# Reshaping a nanobody against the DNA glycosylase AlkD

A surface that mixes leucines with charged side chains and loop backbone poses a chemical problem: a binder must cover the nonpolar atoms without depriving the polar ones of partners. Such was the site on 3-methyladenine DNA glycosylase AlkD, a DNA repair enzyme, here from Actinomycetes. All structures and binding outcomes below were computed, and none was measured.

Target sequence: MGGGDGQQLAGMVRQRLRELAQPEIVDGIVESRSPGKQVLGIRIPPLRQAVRQSSKAEGGSGAVAAADVLWHGQSHEEELAACMLLRLSGQRLTSEVVASWAPLLDNWLCVDELGGCVGEALLDPTLTLGELGWLAVSSSQWQRRLYVVGLIKPVRDGLDPRQVPHVAELLADRTAMVRKACVWLLSDTVKRRPSAGPQFRQLLPERAPAALTRLVR

Starting nanobody: DVQLVESGGGLVQPGGSLRLSCAASGFTISSYLMGWFRQAPGKEREFIGAIRPANGTPYYAVSEKGRFTISRDNSKNTLYLQMNSLRPEDTAVYYCAALDLRRVDSYGRIKTYWGQGTLVTVSS

Structure prediction before any mutation:
């Protein structure tokens, strides 16, 4: 039903992105953006608002199909918009979509936005931890970071990290972007759920970075 | 044995209100992440919102319009969904779920219990 709705919604989002593009700001933001795709020059708050406005105008129909089109688009901002659109739709990622999308990851902004979608999908059981294990052992730092960021919401809400595969290995990961995601996971979780401190302490390597050990004291 | 039983569904006119209940047995709801989901005919299941274990802080899908409120009554072991300003597009089977975030099965699935659902029809 609604066979053209996804293309139409994606087109609406693209039009709004063209209207918002500011090529003159690209040099000031490009460090955090995709090196592999065109950066249009749109800061995150106006991007999120444009996606919200487009979704509201179409009534949200075709959002999953539109997100897939946008993720495979030519610009970095389309990738971010795809994730934002999924979250607005109330629909969740499947393992097939993650497998299709993850190879394009090359920056922490898209990883973290997609990681929010992953976390929601784990709690709406369209996605299992077993289906994501390949991310955790990937040679791609972005795919390993995706696994960690995807755990933030479930673990913050009470998921026992000792029951989650690969967490101990990721807490020992020496890659800066993965280590920063682990700091975020621990910090956000322990702040909201202090009982998680002992859970994470059991998973830390013997000589864990001080940033991690300080968070679980 | 864990069971979740939804009730309170029915036919309501646009603009109306309904309060759904989810009576839980076999476990204490304050130990679980308790959530509401819905599935309209021919559509994928949609997350509405949940209430966190222990502290009871609710959170909702980003598309929140301020029309739905989740609460729980621990003394009755019951979860509620208050729905106001109902629209025809809210027509769906509504499900409650209990997620035991302390348990993950051998396939990596968070242990989840589902109710049988209650139908809400919003129609003139």
């Amino acid at each position: 039903m609604g066979g053209g709705d996804g293309q139409q919604l994606a087109g609406m989002v693209r039009q709004r992105l063209r209207e918002l593009a500011q090529p003159e700001i690209v040099d000031g933001i490009v460090e955090s953006r995709s090196p592999g795709k065109q950066v249009l020059g749109i800061r995150i708050p106006p991007l999120r608002q444009a996606v919200r406005q487009s979704s509201k105008a179409e009534g949200g129909s075709g959002a999953v199909a539109a997100a897939d089109v946008l993720w495979h688009g030519q610009s970095h901002e389309e990738e971010l918009a795809a994730c934002m659109l999924l979250r607005l739709s109330g629909q969740r990622l499947t393992s097939e979509v993650v497998a299709s999308w993850a190879p394009l990851l090359d920056n922490w902004l898209c990883v973290d936005e997609l990681g929010g979608c992953v976390g929601e999908a784990l709690l709406d059981p369209t996605l299992t931890l077993g289906e994501l294990g390949w991310l955790a052992v990937s040679s791609s730092q972005w795919q390993r970071r995706l696994y960690v960021v995807g755990l933030i919401k479930p673990v913050r809400d009470g998921l026992d990290p000792r029951q989650v595969p690969h967490v101990a290995e990721l807490l020992a990961d020496r890659t800066a972007m993965v280590r920063k995601a682990c700091v975020w996971l621990l910090s956000d979780t322990v702040k909201r759920r202090p009982s998680a401190g002992p859970q994470f302490r059991q998973l830390l390597p013997e000589r864990a970075p001080a940033a991690l050990t300080r968070l679980v004291r | 044995d864990v069971q979740l039983v939804e009730s309170g569904g029915g036919l309501v006119q646009p603009g109306g209100s309904l309060r759904l209940s989810c009576a839980a047995s076999g476990f204490t709801i304050s130990s679980y992440l308790m959530g509401w989901f819905r599935q309209a005919p021919g559509k994928e299941r949609e997350f509405i919102g949940a209430i966190r274990p222990a502290n009871g802080t609710p959170y909702y899908a980003v598309s929140e319009k301020g029309r739905f409120t989740i609460s729980r009554d621990n003394s009755k072991n019951t979860l509620y969904l208050q729905m106001n300003s109902l629209r025809p597009e809210d027509t769906a089977v509504y499900y409650c779920a209990a997620l035991d975030l302390r348990r993950v099965d051998s396939y990596g699935r968070i242990k989840t219990y589902w109710g049988q659902g209650t139908l809400v029809t919003v129609s003139s």

Numbering ran sequentially along each chain, without an antibody scheme. The binder's CDR3 lay across target L123, L129 and L159, its CDR2 faced K153 and D157, and its framework reached L88, G90, R92 and D124. Each mutant of the binder was made from, and compared with, the best design so far, called the parent sequence.

## L101R and Y107T

In CDR3, L101 rested against target D157, G158 and L159 and made a backbone hydrogen bond with D160, while Y107 only grazed target T128 and G130. With arginine and threonine in their places, predicted binding was far weaker. No reliable pose emerged. Arginine may have suited the leucine's partly nonpolar surroundings poorly, although neither change was tested alone.

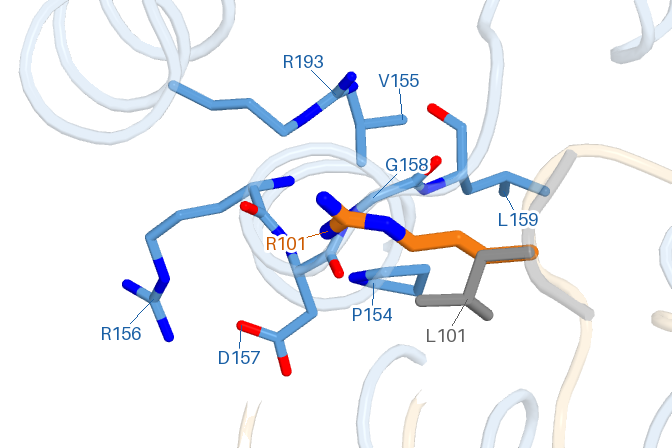
L101R overlaid on the parent pose near target D157, G158 and L159, with the old side chain gray, the new one orange and target residues blue. These views use one predicted model apiece and draw its polar contacts as dashes; the discussion ignores those that don't recur across predictions.

## R102Y and R109L

This mutant replaced two CDR3 arginines: R102, which brushed target G158 and Q163, and R109, which leaned on target T128. The calculation strongly disfavored it and could not place the binder with confidence. Losing positive charge near a site rich in aspartates was one possible cause.

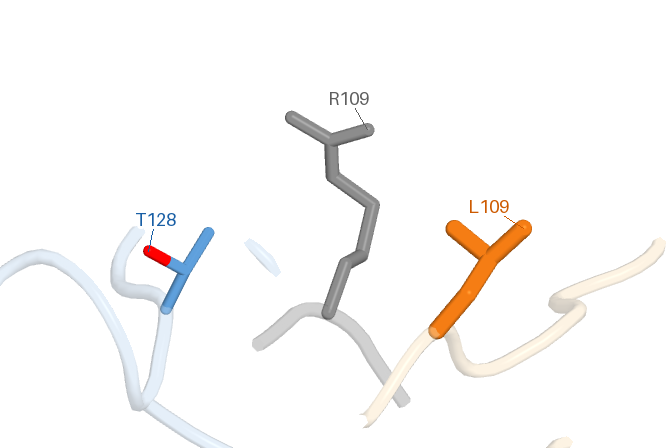
R109L overlaid on the parent pose beside target T128.

## R52G, P58T and V104R

In CDR2, R52 formed a salt bridge with target D157, close to the target's positive K153 and R156, while P58 had no lasting contact. V104 in CDR3 touched target L129 and Q163. Changing all three made predicted binding much weaker and left the pose uncertain. A long, charged residue may have fitted badly beside target L129, or the glycine and the loss of proline may have loosened CDR2.

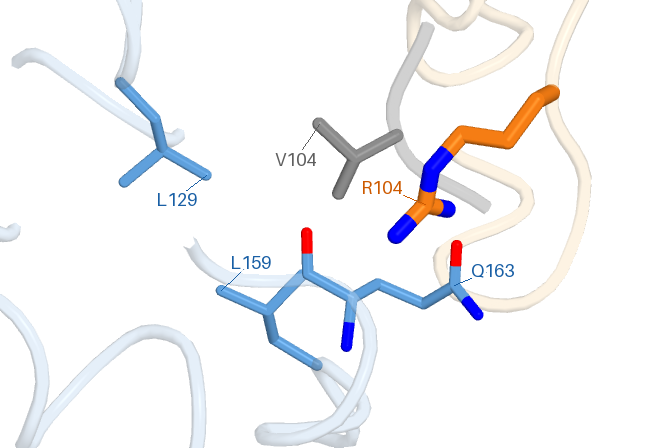
V104R overlaid on the parent pose near target L129, L159 and Q163.

## N55S and S106L

Neither N55 in CDR2 nor S106 in CDR3 touched the target consistently. Predicted binding was stronger with serine and leucine, and this mutant became the parent sequence. The new residues made no steady contact either, while binder E46 lost its contact with target G90, and binder W114 with target P125. The contacts did not explain the gain.

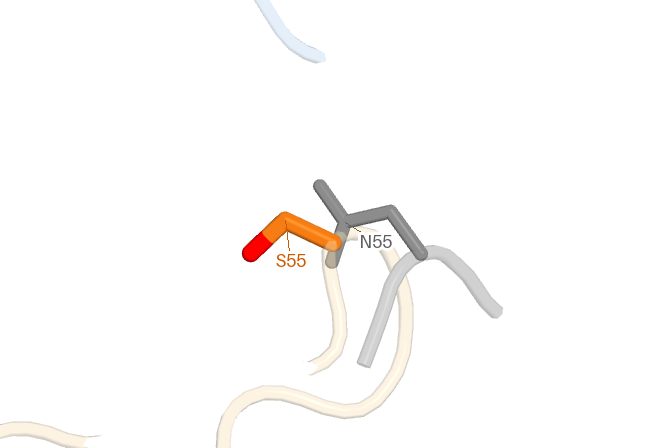
N55S, with no target residue near enough to draw.

## L33W and V104N

L33 in CDR1 now lay against target L123, and V104 touched target L129 and Q163, with a backbone hydrogen bond to the latter. Enlarging the first and making the second polar was heavily disfavored by the calculation. No dependable complex was found, so crowding by tryptophan and the cost of burying asparagine's amide remained conjectures.

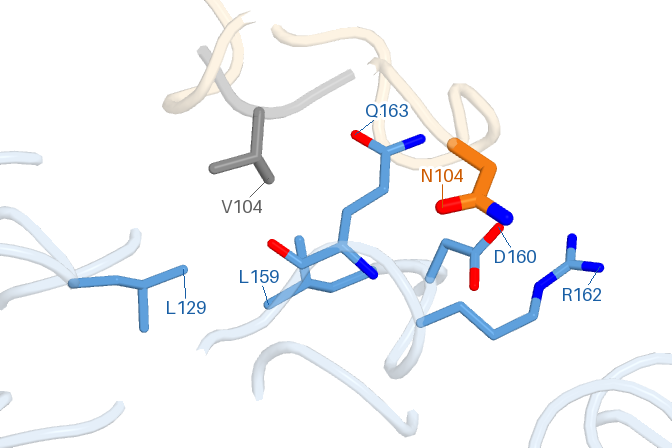
V104N overlaid on the parent pose near target L129, L159 and Q163.

## S31D and T57S

S31 in CDR1 and T57 in CDR2 both lacked a steady partner on the target. The calculation favored the mutant, and both changes were carried forward. Neither new residue engaged the target. Elsewhere, binder I110 gained contact with target L159, while binder R102 and V104 lost backbone hydrogen bonds to target Q163. The benefit may have been indirect, since the contacts offered no clear explanation.

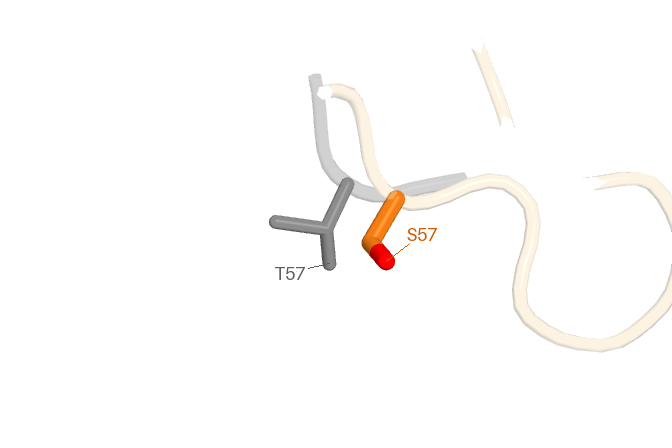
T57S, with no target residue within drawing range.

## R52K, G108Y and R109Y

Lysine replaced R52, the salt-bridge partner of target D157. Tyrosines replaced the CDR3 residues G108, whose backbone bonded to that of target L129, and R109, which touched target T128. Predicted binding fell sharply, and no trustworthy pose remained. Adjacent aromatic rings may have altered this stretch of CDR3, but no single change could be blamed.

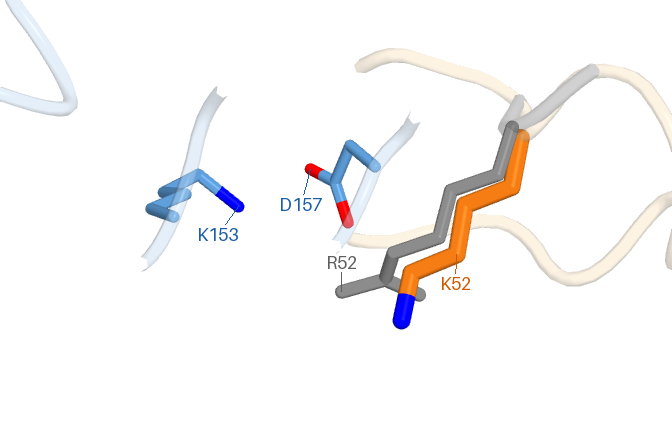
R52K overlaid on the parent pose beside target K153 and D157.

## Y59D, L99A and G108Y

Y59 in CDR2 lay against target K153, L99 in CDR3 covered target L123, and G108 held its backbone bond with target L129. Together, their replacements gave far weaker predicted binding.

Yet the new contacts looked attractive. Binder D59 formed a salt bridge with target K153, and Y108 kept the backbone bond while touching target L129, G130 and P165. Binder L101 and I110 reached target L123 and L122, respectively. However, A99 had no steady contact, and V104 let go of target L129. Exposed salt bridges often contribute little because water competes for both charges, so this one may not have repaid the lost packing.

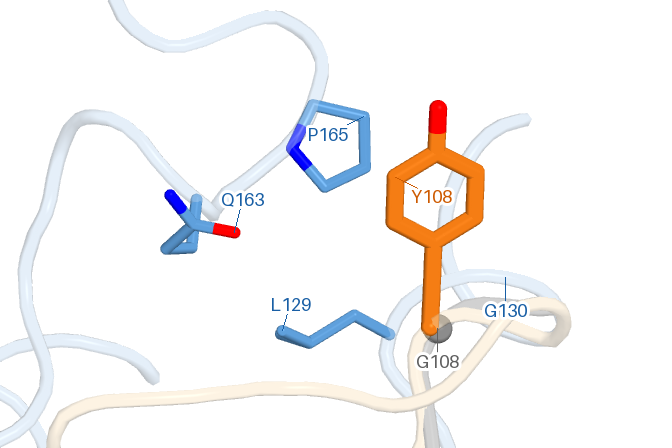
G108Y among target L129, G130, Q163 and P165.

## R102F and T112D

Both CDR3 residues sat at the margin, R102 skimming target G158 and Q163, and T112 skimming target P125. The mutant was strongly disfavored by the calculation, which gave no reliable placement. Such light contacts explained little, although the shift toward negative charge could have been costly near the target's aspartates.

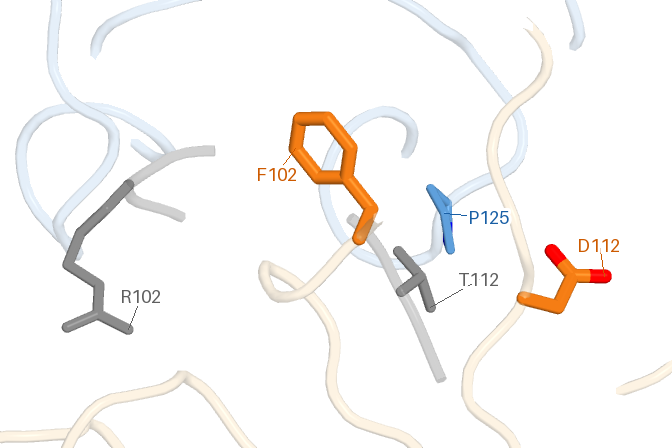
R102F and T112D overlaid on the parent pose, with target P125.

## L33M, V104K and Y107K

Methionine replaced L33 beside target L123. Lysines replaced V104, which touched target L129 and Q163, and Y107, whose backbone now bonded with that of target G130. Much weaker predicted binding followed, with an uncertain pose. As with arginine and asparagine, a polar group at binder position 104 may have been unwelcome, though other changes always accompanied it.

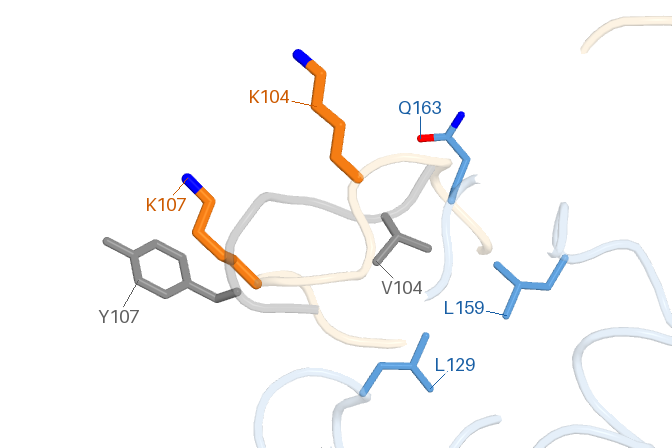
V104K and Y107K, with target L129, L159 and Q163.

## R52T, L99R and K111V

R52 still paired with target D157 beside the like charges of K153 and R156. In CDR3, L99 rested on target L123, and K111 had no steady contact. This combination strengthened predicted binding and became the parent sequence.

R99 hydrogen-bonded to the backbone of target L123 and D124, T52 only grazed target D157, and V111 had no lasting partner. Binder F47 gained packing and a backbone hydrogen bond with target G90. Binder L101 gained target L123 but, like I110, lost target L159, while V104 lost target L129.

Arginine can reach backbone carbonyls and donate hydrogen bonds to them, which plausibly helped at position 99. At position 52, relief from repulsion may have offset the lost salt bridge. Neither effect was isolated.

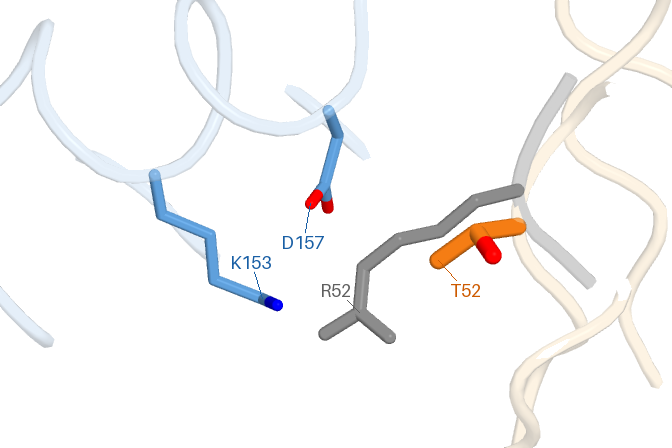
R52T beside target K153 and D157.

## L101E and R102L

Binder L101 now touched target L123, D157 and G158, and R102 had a backbone hydrogen bond to target Q163. The calculation disfavored glutamate and leucine here by a wide margin, yielding no credible pose. A carboxylate near target D157 probably invited repulsion and, like the earlier arginine, put charge where leucine had supplied nonpolar contact.

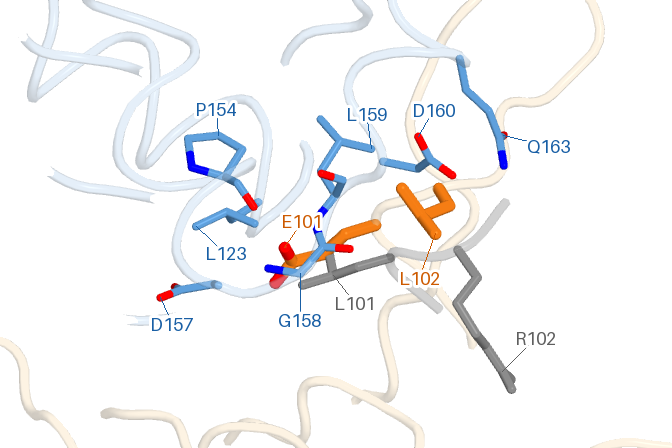
L101E and R102L overlaid on the parent pose near target L123, D157, G158 and Q163.

## I110L and T112I

In CDR3, I110 sat against target L123 and T112 against target P125. Replacing them with leucine and isoleucine left predicted binding far weaker and the pose unresolved. The fit may have depended on isoleucine's branching at position 110 or on threonine's small size and hydroxyl at 112.

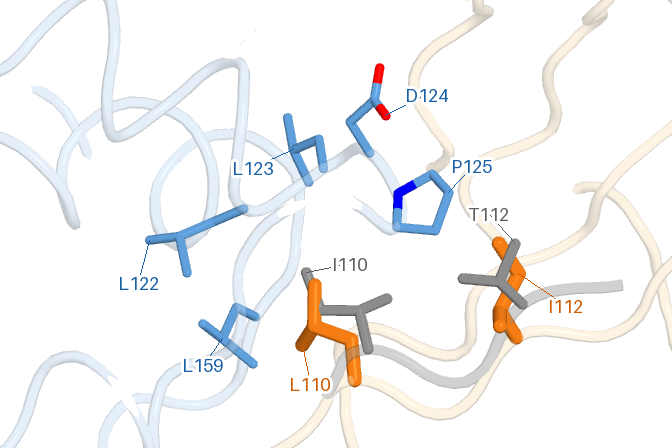
I110L and T112I near target L122, L123, D124, P125 and L159.

## R99I, R109H and T112L

Binder R99 bonded to the backbone of target L123 and D124, R109 touched target P125 and T128, and T112 also met P125. The mutant was greatly disfavored by the calculation, and its contacts could not be assigned. Isoleucine's side chain cannot donate hydrogen bonds, a likely cost, though the other changes may also have disturbed packing around target P125.

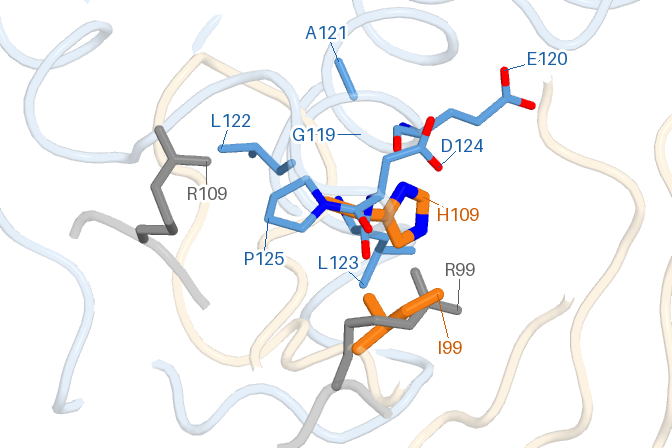
R109H and R99I, with the target stretch from G119 to P125.

## The resulting design

The best design was the mutant that introduced R52T, L99R and K111V, which also carried S31D, N55S, T57S and S106L. Its predicted binding was far stronger than that of the starting nanobody, and its interface was modelled with confidence.

Final sequence: DVQLVESGGGLVQPGGSLRLSCAASGFTISDYLMGWFRQAPGKEREFIGAITPASGSPYYAVSEKGRFTISRDNSKNTLYLQMNSLRPEDTAVYYCAARDLRRVDLYGRIVTYWGQGTLVTVSS

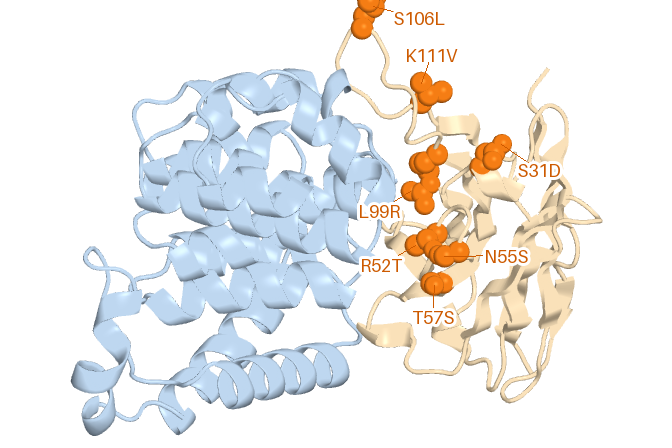
The final complex, with the target pale blue, the binder pale orange and side chains that differ from the start as orange spheres.

## What this target wanted from a binder

The predictions favored a CDR3 that combined nonpolar packing with hydrogen bonds to the target's backbone. Aliphatic L101 and I110, joined by L33 from CDR1, gathered around target L123, while arginine at 99 bonded to the backbone of target L123 and D124. The backbones of binder Y107 and G108 paired with target G130 and L129, and R102 and V104 made backbone bonds to target Q163. The binder's long R109 and compact T112 covered target P125. Its aromatic F37, F47 and Y59 met target D124, R92 and K153, respectively.

The calculation disfavored mutants with charge at binder position 101, polar residues at 104, or replacements for L33, R102, G108, R109 or T112. It did not require the salt bridge from binder R52, and a new one from D59 did not rescue its mutant. Because every mutant combined changes, these preferences remained inferences about individual positions.